Designing a nanobody against YjcQ from Enterococcus malodoratus

The starting design is a 112-residue nanobody, modelled with all three binding loops (CDR1, CDR2 and CDR3) and part of its framework against the helices and loops of the YjcQ protein. No assay stands behind what follows: every structure and outcome is a computed prediction.

Target sequence: MNYFNIYKLILDTINNSRPSNFQELLDLIDSSDEVSQIRKDLGDRSSIDFLQEITANLIEDGLVKGRTTGYMDGTLFDIEGLSTSGYLYLEQTKKVGVWDKIKKYAIEEGLEPTPKNISKLIARVAWD

Starting nanobody: EVQLVESGGGLVQAGGSLRLSCVASGISLSILFLAWYRQPPGNERDWVATIIGNRTYYADSVKGRFTVSRDNAKNTLYLQMNSLEPEDTATYYCWDRLWDIWGQGTLVTVSS

Modelled complex:
């Protein structure tokens, strides 16, 4: 199971189940194999922060409609659904060879696999 | 072809140190999401440590004793293991989470 599976899971879940905030999103995905593996790879606390960062980057890069509000002790999410860019990315993931294309772009740009860099890569793939 | 090859395992007494290497070929290490896992004899693989870009993460059982680092010039990830305990006995694997590539493993045995 590769790292991009968590991005697809989050976008699919927002599209299909319409969570309105991060806790509702987490409740929907926390039992998944993808989240289980992230918890193993980062530890429980760091995995929650990582999932929040992924979701925030998807909003910032325009795949998810919503807002984030920063507080001293956390981030409040208002999740409204997928944008056109989000839908287009999910359509791209159905195409044969999409993962080879994504790998090619990552290699060409020399991108470290941080949530910020992956979100921008996904936004690029959506409009290709 | 992308490959990960671990080395540096061996026999060490409790309290000793070892440094494991994971050499990547066919791809730059800097764009990988890398984790160290270990499989104790007769048990499941356990997470040890992860590196993503400049971020490092450690399992509670190894925090403070193990350190991940990388050398981009050698395309190599390291796991420095200090204050080794018999419970650290395992085959150690590096795993790339972005392309889902495993190495073959290197055996570490820590004697009492």
């Amino acid at each position: 199971m590769n790292y991009f599976n968590i991005y697809k899971l989050i976008l699919d879940t927002i599209n299909n189940s319409r969570p309105s905030n991060f806790q509702e999103l987490l409740d929907l995905i926390d039992s998944s194999d993808e989240v289980s593996q992230i918890r193993k790879d980062l530890g429980d606390r760091s995995s929650i922060d990582f999932l929040q960062e992924i979701t925030a980057n998807l909003i910032e890069d325009g795949l998810v409609k919503g807002r984030t509000t920063g507080y001293m002790d956390g981030t409040l999410f208002d999740i409204e659904g997928l944008s056109t860019s989000g839908y287009l990315y999910l359509e791209q993931t159905k195409k044969v060879g999409v993962w080879d294309k994504i790998k090619k772009y990552a290699i060409e740009e020399g991108l470290e696999p941080t949530p910020k860099n992956i979100s921008k890569l996904i936004a690029r793939v959506a409009w290709d | 072809e992308v490959q990960l090859v671990e080395s540096g395992g061996g026999l060490v007494q409790a309290g000793g140190s070892l440094r494991l290497s994971c050499v990547a070929s066919g791809i730059s290490l800097s764009i990988l999401f890398l984790a160290w896992y270990r499989q104790p004899p007769g048990n499941e693989r356990d997470w040890v440590a992860t590196i993503i870009g400049n971020r490092t993460y450690y399992a509670d059982s190894v925090k403070g004793r193990f350190t991940v680092s990388r050398d981009n010039a050698k395309n190599t990830l390291y796991l420095q293991m200090n204050s080794l305990e018999p419970e650290d006995t395992a085959t150690y694997y590096c795993w790339d989470r972005l392309w889902d590539i495993w190495g073959q493993g290197t055996l570490v045995t820590v004697s009492s």

Residues are numbered sequentially along each chain, without an antibody numbering scheme. The binder's CDR1 lies against target Ile107, Gly110, Leu111 and Pro113. CDR2 reaches target Leu42, Ser46, Phe50 and Glu53, while CDR3 meets the target's first few residues and the helix bearing Lys103. Target Asp41 draws hydrogen bonds from binder Tyr37, Trp47 and Thr50 and a salt bridge from binder Arg97. Binder Arg70 pairs with target Glu112.

Each step alters the running best, initially the starting design, and is compared with it.

1. Q: What comes of valine in place of Ile31 in CDR1, with leucine in place of Ile52 in CDR2?

A: The pair is computed to be favorable and becomes the running best. Ile31 rests on target Ile107, Gly110 and Leu111, whereas the shorter valine keeps only Gly110. Leu52 holds isoleucine's contacts with target Phe50 and Pro113 and adds Thr114. Leucine branches farther from the backbone, which may suit this largely nonpolar patch, but neither replacement can be credited separately.

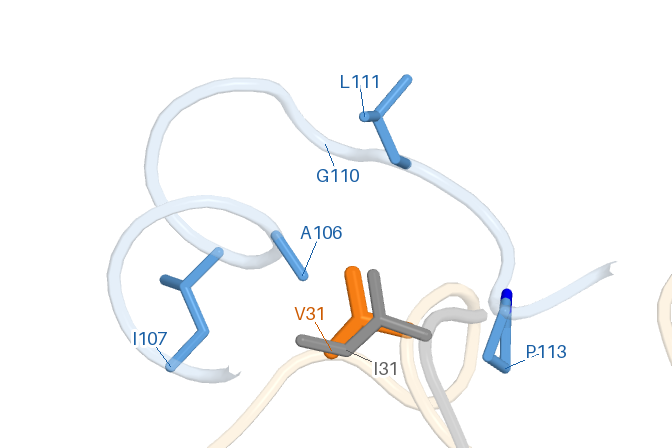
Valine in place of Ile31 near target Ile107, Gly110 and Leu111, with the old side chain gray, the new one orange and target residues blue. Only one of the repeated predictions is pictured each time, with dashes for its possible hydrogen bonds; a bond that most other predictions lack is treated as absent in the text.

2. Q: How does the design fare with leucine in place of Ser30 in CDR1 and alanine in place of Gly53 in CDR2?

A: The result is computed to be strongly unfavorable. Both original residues graze target Glu112, and Ser30 also brushes Leu111 and Pro113. The variant has no reliable placement on the target, so its contacts cannot be read. Nonpolar groups may be poor neighbors for the glutamate, though either replacement could be responsible.

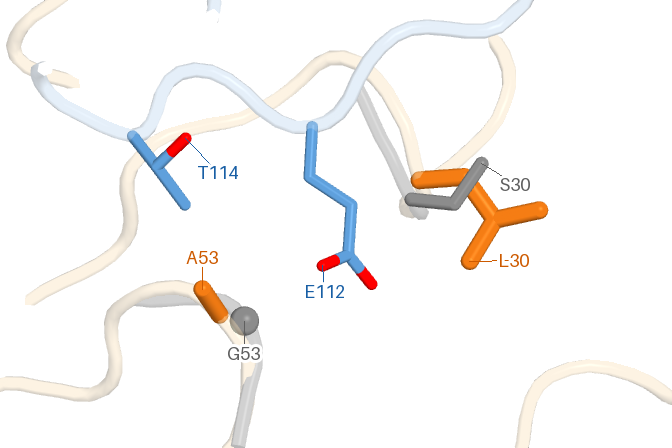
Leucine in place of Ser30 and alanine in place of Gly53, overlaid on the earlier pose near target Glu112 and Thr114.

3. Q: What about arginine in place of Val31 in CDR1 and isoleucine in place of Leu52 in CDR2?

A: This step is computed to be highly unfavorable. Val31 sits against target Gly110 and Leu52 against Phe50, Pro113 and Thr114, but the variant's binding position is uncertain. Since the starting design accommodates Ile52, suspicion falls more on arginine, a long, charged side chain where a compact nonpolar one had been.

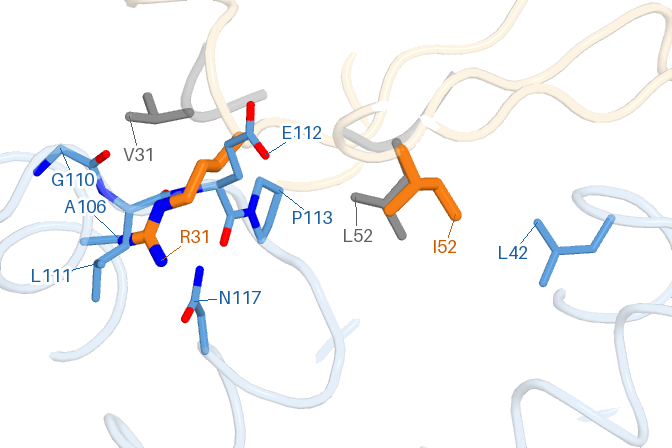
Arginine in place of Val31 and isoleucine in place of Leu52, overlaid on the earlier pose near target Gly110, Leu111 and Pro113.

4. Q: What does serine in place of Gly53 do in CDR2?

A: It is computed to be favorable and is carried forward. Glycine hardly reaches target Glu112, while serine lies against it and forms a hydrogen bond. A small hydroxyl side chain is a natural partner for a carboxylate, which plausibly explains the gain even though binder Arg97 loses its hydrogen bond to the backbone of target Met1.

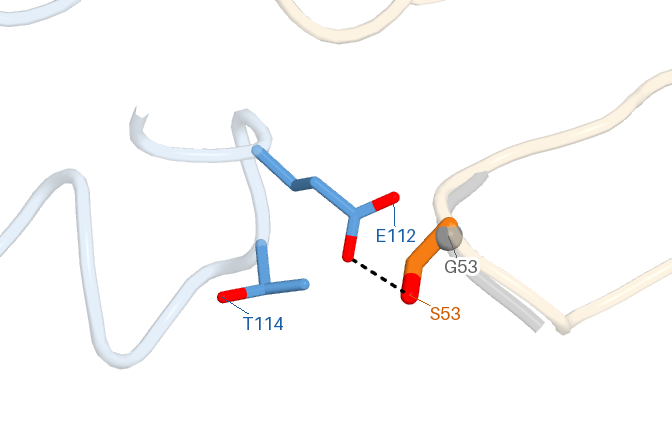
Serine in place of Gly53, with target Glu112 and Thr114.

5. Q: What follows from valine in place of Ile27 and lysine in place of Ser30, both in CDR1?

A: Together they are computed to be favorable, and both join the running best. Val27 keeps isoleucine's contact with target Ile107. Where Ser30 only skims target Glu112 and Pro113, lysine lies along Glu112 and hydrogen-bonds to the backbone of Gly110. Its reach and positive charge seem suited to this acidic loop, although the step does not separate its effect from valine's.

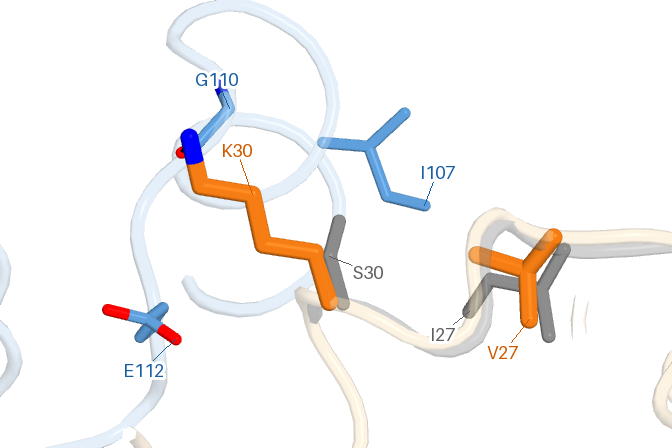
Lysine in place of Ser30 and valine in place of Ile27, with target Ile107, Gly110 and Glu112.

6. Q: How does CDR2 respond to valine in place of Leu52 and phenylalanine in place of Tyr57?

A: The combination is computed to be unfavorable and is set aside. Phe57 covers target Leu42 and Ser46 just as tyrosine does. Val52, however, retains Pro113 while losing target Phe50 and Thr114, and the hydrogen bond from binder Tyr37 to target Gln37 disappears. The contacts suggest that valine is too short to span its patch.

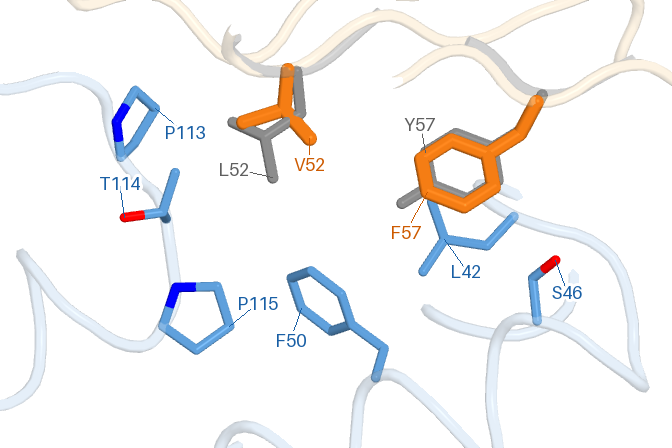
Valine in place of Leu52 and phenylalanine in place of Tyr57, with target Leu42, Ser46, Phe50 and Pro113.

7. Q: What is the effect of glutamine in place of Leu32 in CDR1?

A: This single replacement is computed to be strongly unfavorable. Leu32 makes only glancing contact with target Pro113, yet with glutamine the model finds no dependable pose. So slight a contact does not explain the result. Leucine may instead support the shape of the binder's own loop.

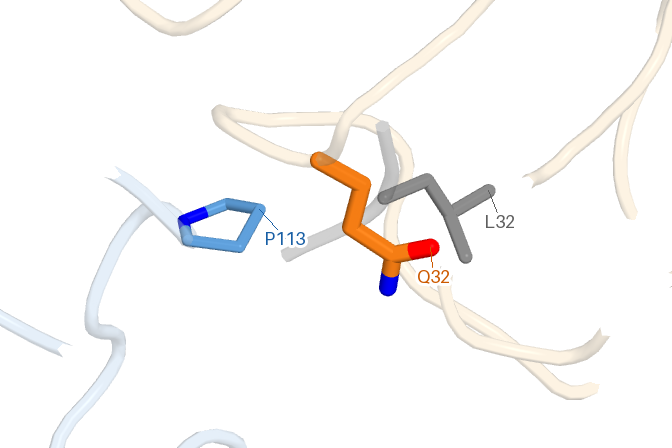
Glutamine in place of Leu32, overlaid on the earlier pose beside target Pro113.

8. Q: And leucine in place of Phe33, also in CDR1?

A: The change is computed to be very unfavorable. Phe33 nestles against target Tyr3 and Phe50, and the leucine variant cannot be placed with confidence. Leucine is also hydrophobic, so the site probably needs the breadth and flat face of a ring to meet these aromatic neighbors.

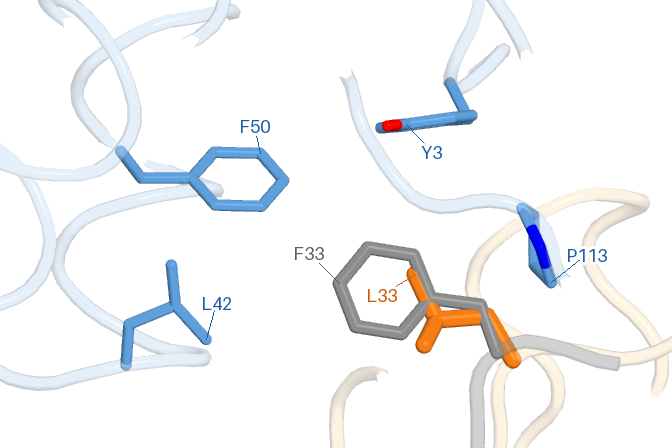
Leucine in place of Phe33, overlaid on the earlier pose among target Tyr3, Leu42, Phe50 and Pro113.

9. Q: What happens with isoleucine in place of Arg55 and serine in place of Tyr57, both in CDR2?

A: The pair is computed to be unfavorable by a wide margin. Arginine's salt bridge to target Glu53 goes, and isoleucine finds no lasting partner. Ser57 still touches target Leu42 and gains hydrogen bonds to its backbone and to Ser46, but these apparently cannot repay the missing ring and charge. Elsewhere, binder Tyr37 and Asp100 lose their hydrogen bonds to target Gln37 and Met1, and binder Ser53 no longer packs against Glu112.

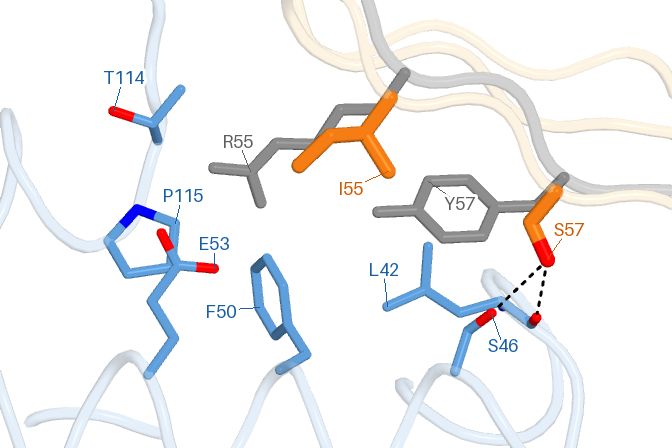
Serine in place of Tyr57 and isoleucine in place of Arg55, with target Leu42, Ser46 and Glu53.

10. Q: What does phenylalanine in place of Leu52 bring to CDR2?

A: Its effect is computed to be strongly unfavorable. The ring keeps target Phe50 and reaches Glu53, but gives up leucine's contacts with Pro113 and Thr114. Binder Lys30 and Tyr37 lose their hydrogen bonds to target Gly110 and Gln37, and binder Trp47 parts from Gly43. Such scattered losses suggest that the bulkier side chain shifts the whole nanobody.

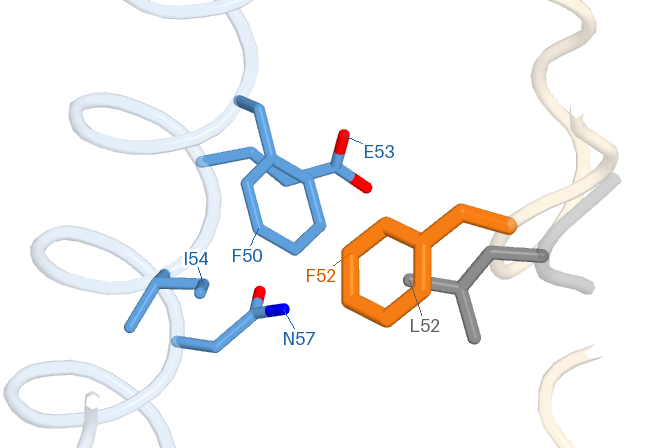
Phenylalanine in place of Leu52 near target Phe50 and Glu53, with the old binder overlaid on the new pose.

11. Q: How do alanine in place of Ser28 in CDR1 and phenylalanine in place of Tyr57 in CDR2 turn out?

A: They are computed to be favorable, and the running best takes both. Position 28 has no consistent target contact before or after. Phe57 preserves the packing on target Leu42 and Ser46, and binder Leu98 gains contact with target Lys103. These small differences do not clearly explain the gain. Tyrosine's hydroxyl does appear dispensable, which points further to Val52 as the trouble in step 6.

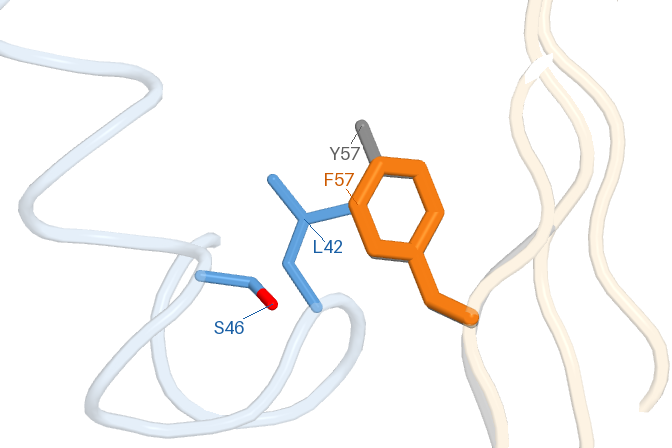
Phenylalanine in place of Tyr57, with target Leu42 and Ser46.

12. Q: What results from asparagine in place of Phe33 in CDR1 and glycine in place of Ser53 in CDR2?

A: This variant is computed to be highly unfavorable. It removes the ring lying against target Tyr3, Phe50 and Pro113 along with the hydroxyl bonded to Glu112, and no trustworthy pose remains. Earlier designs tolerate Gly53, so the small, polar asparagine is the likelier cause.

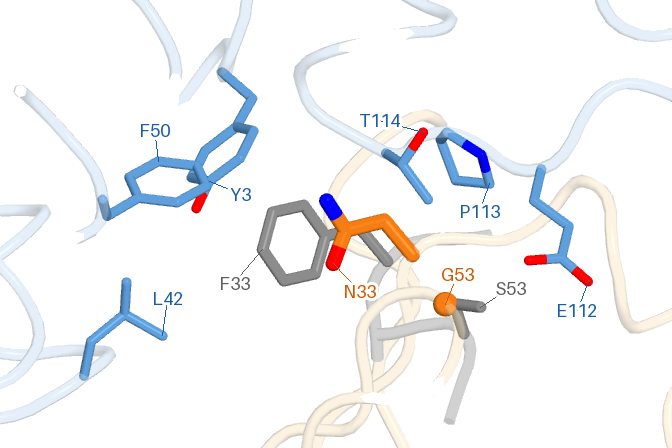
Asparagine in place of Phe33 and glycine in place of Ser53, with target Tyr3, Phe50, Glu112 and Pro113.

13. Q: What about isoleucine in place of Val31 in CDR1, with leucine in place of Ser53 in CDR2?

A: The outcome is computed to be very unfavorable. In the running best, Val31 touches target Ile107 and Gly110, and Ser53 hydrogen-bonds to Glu112. The variant has no clear docking position. Ile31 fits in the starting design, which casts more doubt on Leu53, a larger side chain that offers the glutamate no hydrogen bond.

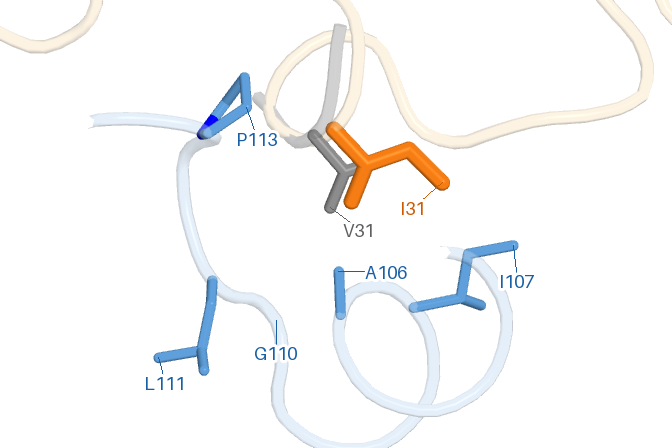
Isoleucine in place of Val31, overlaid on the earlier pose near target Ile107, Gly110 and Leu111.

14. Q: How does CDR1 fare with serine in place of Lys30 and asparagine in place of Phe33?

A: These replacements are computed to be strongly unfavorable. Lysine's reach to target Gly110 and Glu112 is removed, as is the ring beside Tyr3, Phe50 and Pro113, and the pose becomes unreliable. Ser30 is tolerated in earlier designs, so Asn33, shared with step 12, is again the main suspect.

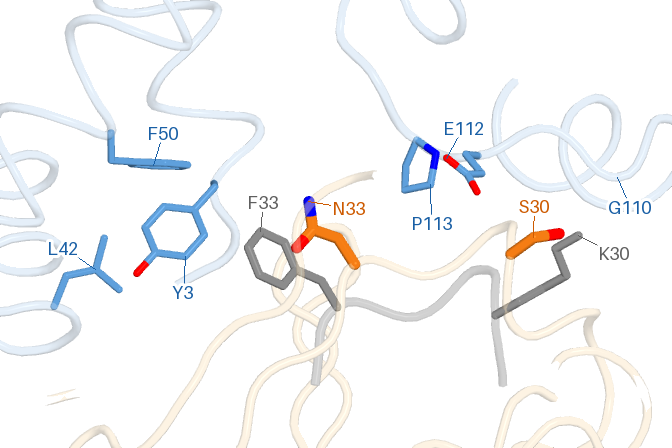
Serine in place of Lys30 and asparagine in place of Phe33, with target Tyr3, Phe50, Gly110 and Glu112.

15. Q: What comes of glutamate in place of Leu32 in CDR1 and valine in place of Phe57 in CDR2?

A: The step is computed to be heavily unfavorable. Beforehand, Leu32 just brushes target Pro113 and Phe57 covers Leu42 and Ser46; afterward, the model cannot settle on an arrangement. Either replacement could account for this, since glutamate puts a polar group at position 32, as in step 7, and valine removes the ring at 57, as serine does in step 9.

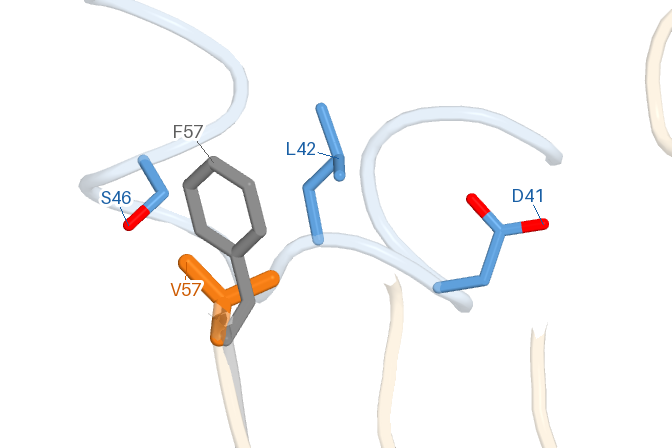
Valine in place of Phe57, overlaid on the earlier pose near target Asp41, Leu42 and Ser46.

16. Q: In CDR3, what do glutamine in place of Leu98 and tyrosine in place of Trp99 do?

A: Jointly they are computed to be strongly unfavorable. Leu98 touches target Tyr3, Phe4, Lys103 and Pro113, whereas glutamine packs only against Phe4 and hydrogen-bonds to the backbone of Tyr3. Tyr99 keeps tryptophan's contacts with target Lys103 and Ile107 and adds a hydrogen bond to the Lys103 backbone. Meanwhile, binder Leu52 slips off target Pro113 and Thr114, and binder Tyr37 loses its bond to Gln37. The new hydrogen bonds seem a poor exchange for the nonpolar packing.

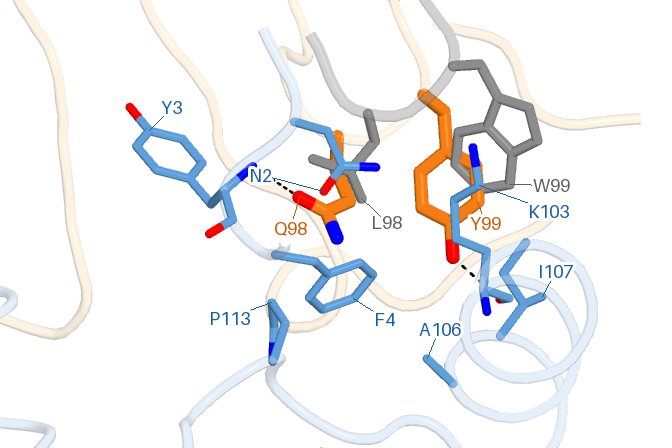
Glutamine in place of Leu98 and tyrosine in place of Trp99, with target Tyr3, Phe4, Lys103 and Ile107.

17. Q: What is the effect of leucine in place of Asp100 in CDR3?

A: It is computed to be roughly neutral, so the running best keeps aspartate. A hydrogen bond to the backbone of target Met1 gives way to packing against Met1 and Asn2, while binder Arg97 picks up a bond to that backbone. Binder Tyr37 trades its bond with target Gln37 for one with the Lys40 backbone, and binder Phe33 gains contact with Leu42. The gains and losses appear to cancel.

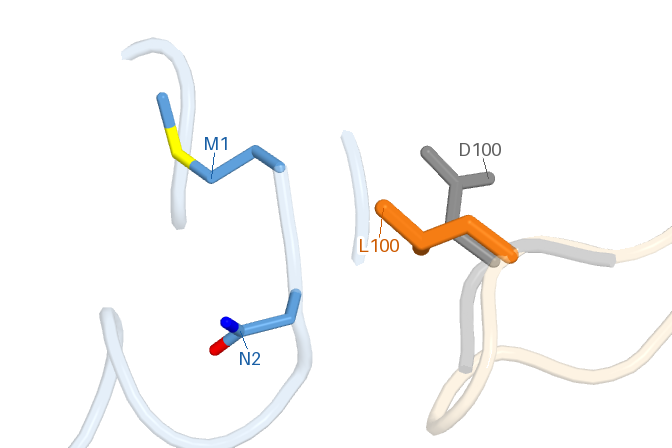
Leucine in place of Asp100, with target Met1 and Asn2.

18. Q: What follows from leucine in place of Phe33 in CDR1 and tyrosine in place of Arg55 in CDR2?

A: The pair is computed to be very unfavorable. It takes away the ring against target Tyr3, Phe50 and Pro113 and the charge paired with Glu53, leaving no convincing pose. Leu33 has this effect by itself in step 8, so little can be learned about Tyr55.

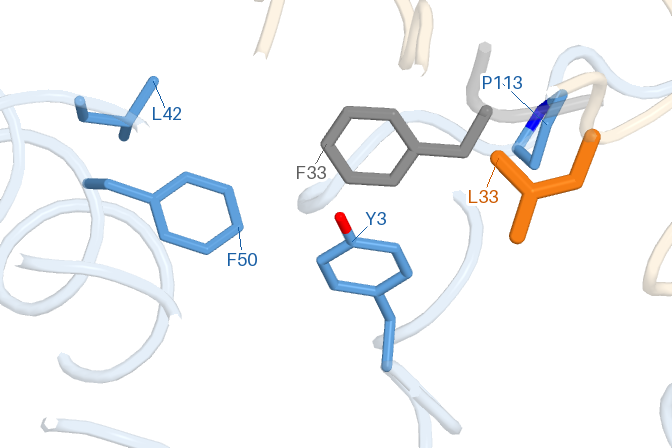
Leucine in place of Phe33, with target Tyr3, Leu42, Phe50 and Pro113.

The overall best is the design from step 11, which differs from the start by Val27, Ala28, Lys30, Val31, Leu52, Ser53 and Phe57. It is computed to be far more favorable than the starting design, and its interface is modelled with confidence.

Final nanobody: EVQLVESGGGLVQAGGSLRLSCVASGVALKVLFLAWYRQPPGNERDWVATILSNRTFYADSVKGRFTVSRDNAKNTLYLQMNSLEPEDTATYYCWDRLWDIWGQGTLVTVSS

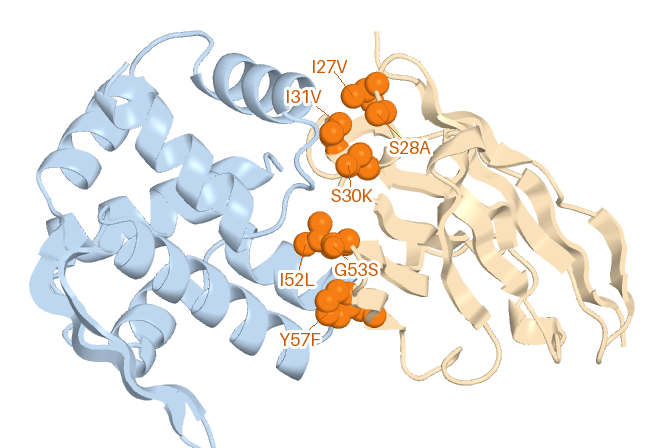
The whole final complex, with the target pale blue, the binder pale orange and the side chains that differ from the start as orange spheres.

What does this target want from a binder? The predictions favor nonpolar side chains of well-matched size around target Tyr3, Phe50 and Pro113: phenylalanine at binder position 33 and leucine at 52 and, less certainly, 98. They also favor an aromatic ring at 57 over target Leu42, with valines at 27 and 31 and Trp99 sitting against target Ile107.

Around target Glu112, the predictions favor a small hydrogen-bond donor at binder position 53 and, on evidence from a paired replacement, lysine at 30. The best model also keeps salt bridges from binder Arg55, Arg70 and Arg97 to target Glu53, Glu112 and Asp41, and hydrogen bonds to Asp41 from binder Tyr37, Trp47 and Thr50. Of these binder residues, only Arg55 is varied, and never alone. Position 100 accepts either aspartate or leucine.

The clearest things to avoid, as modelled, are losing the ring at 33, enlarging 52 to phenylalanine and making 32 polar. Paired replacements also caution against valine at 52, arginine at 31, nonpolar side chains at 53, and giving up packing at 57 or 98 in return for extra hydrogen bonds.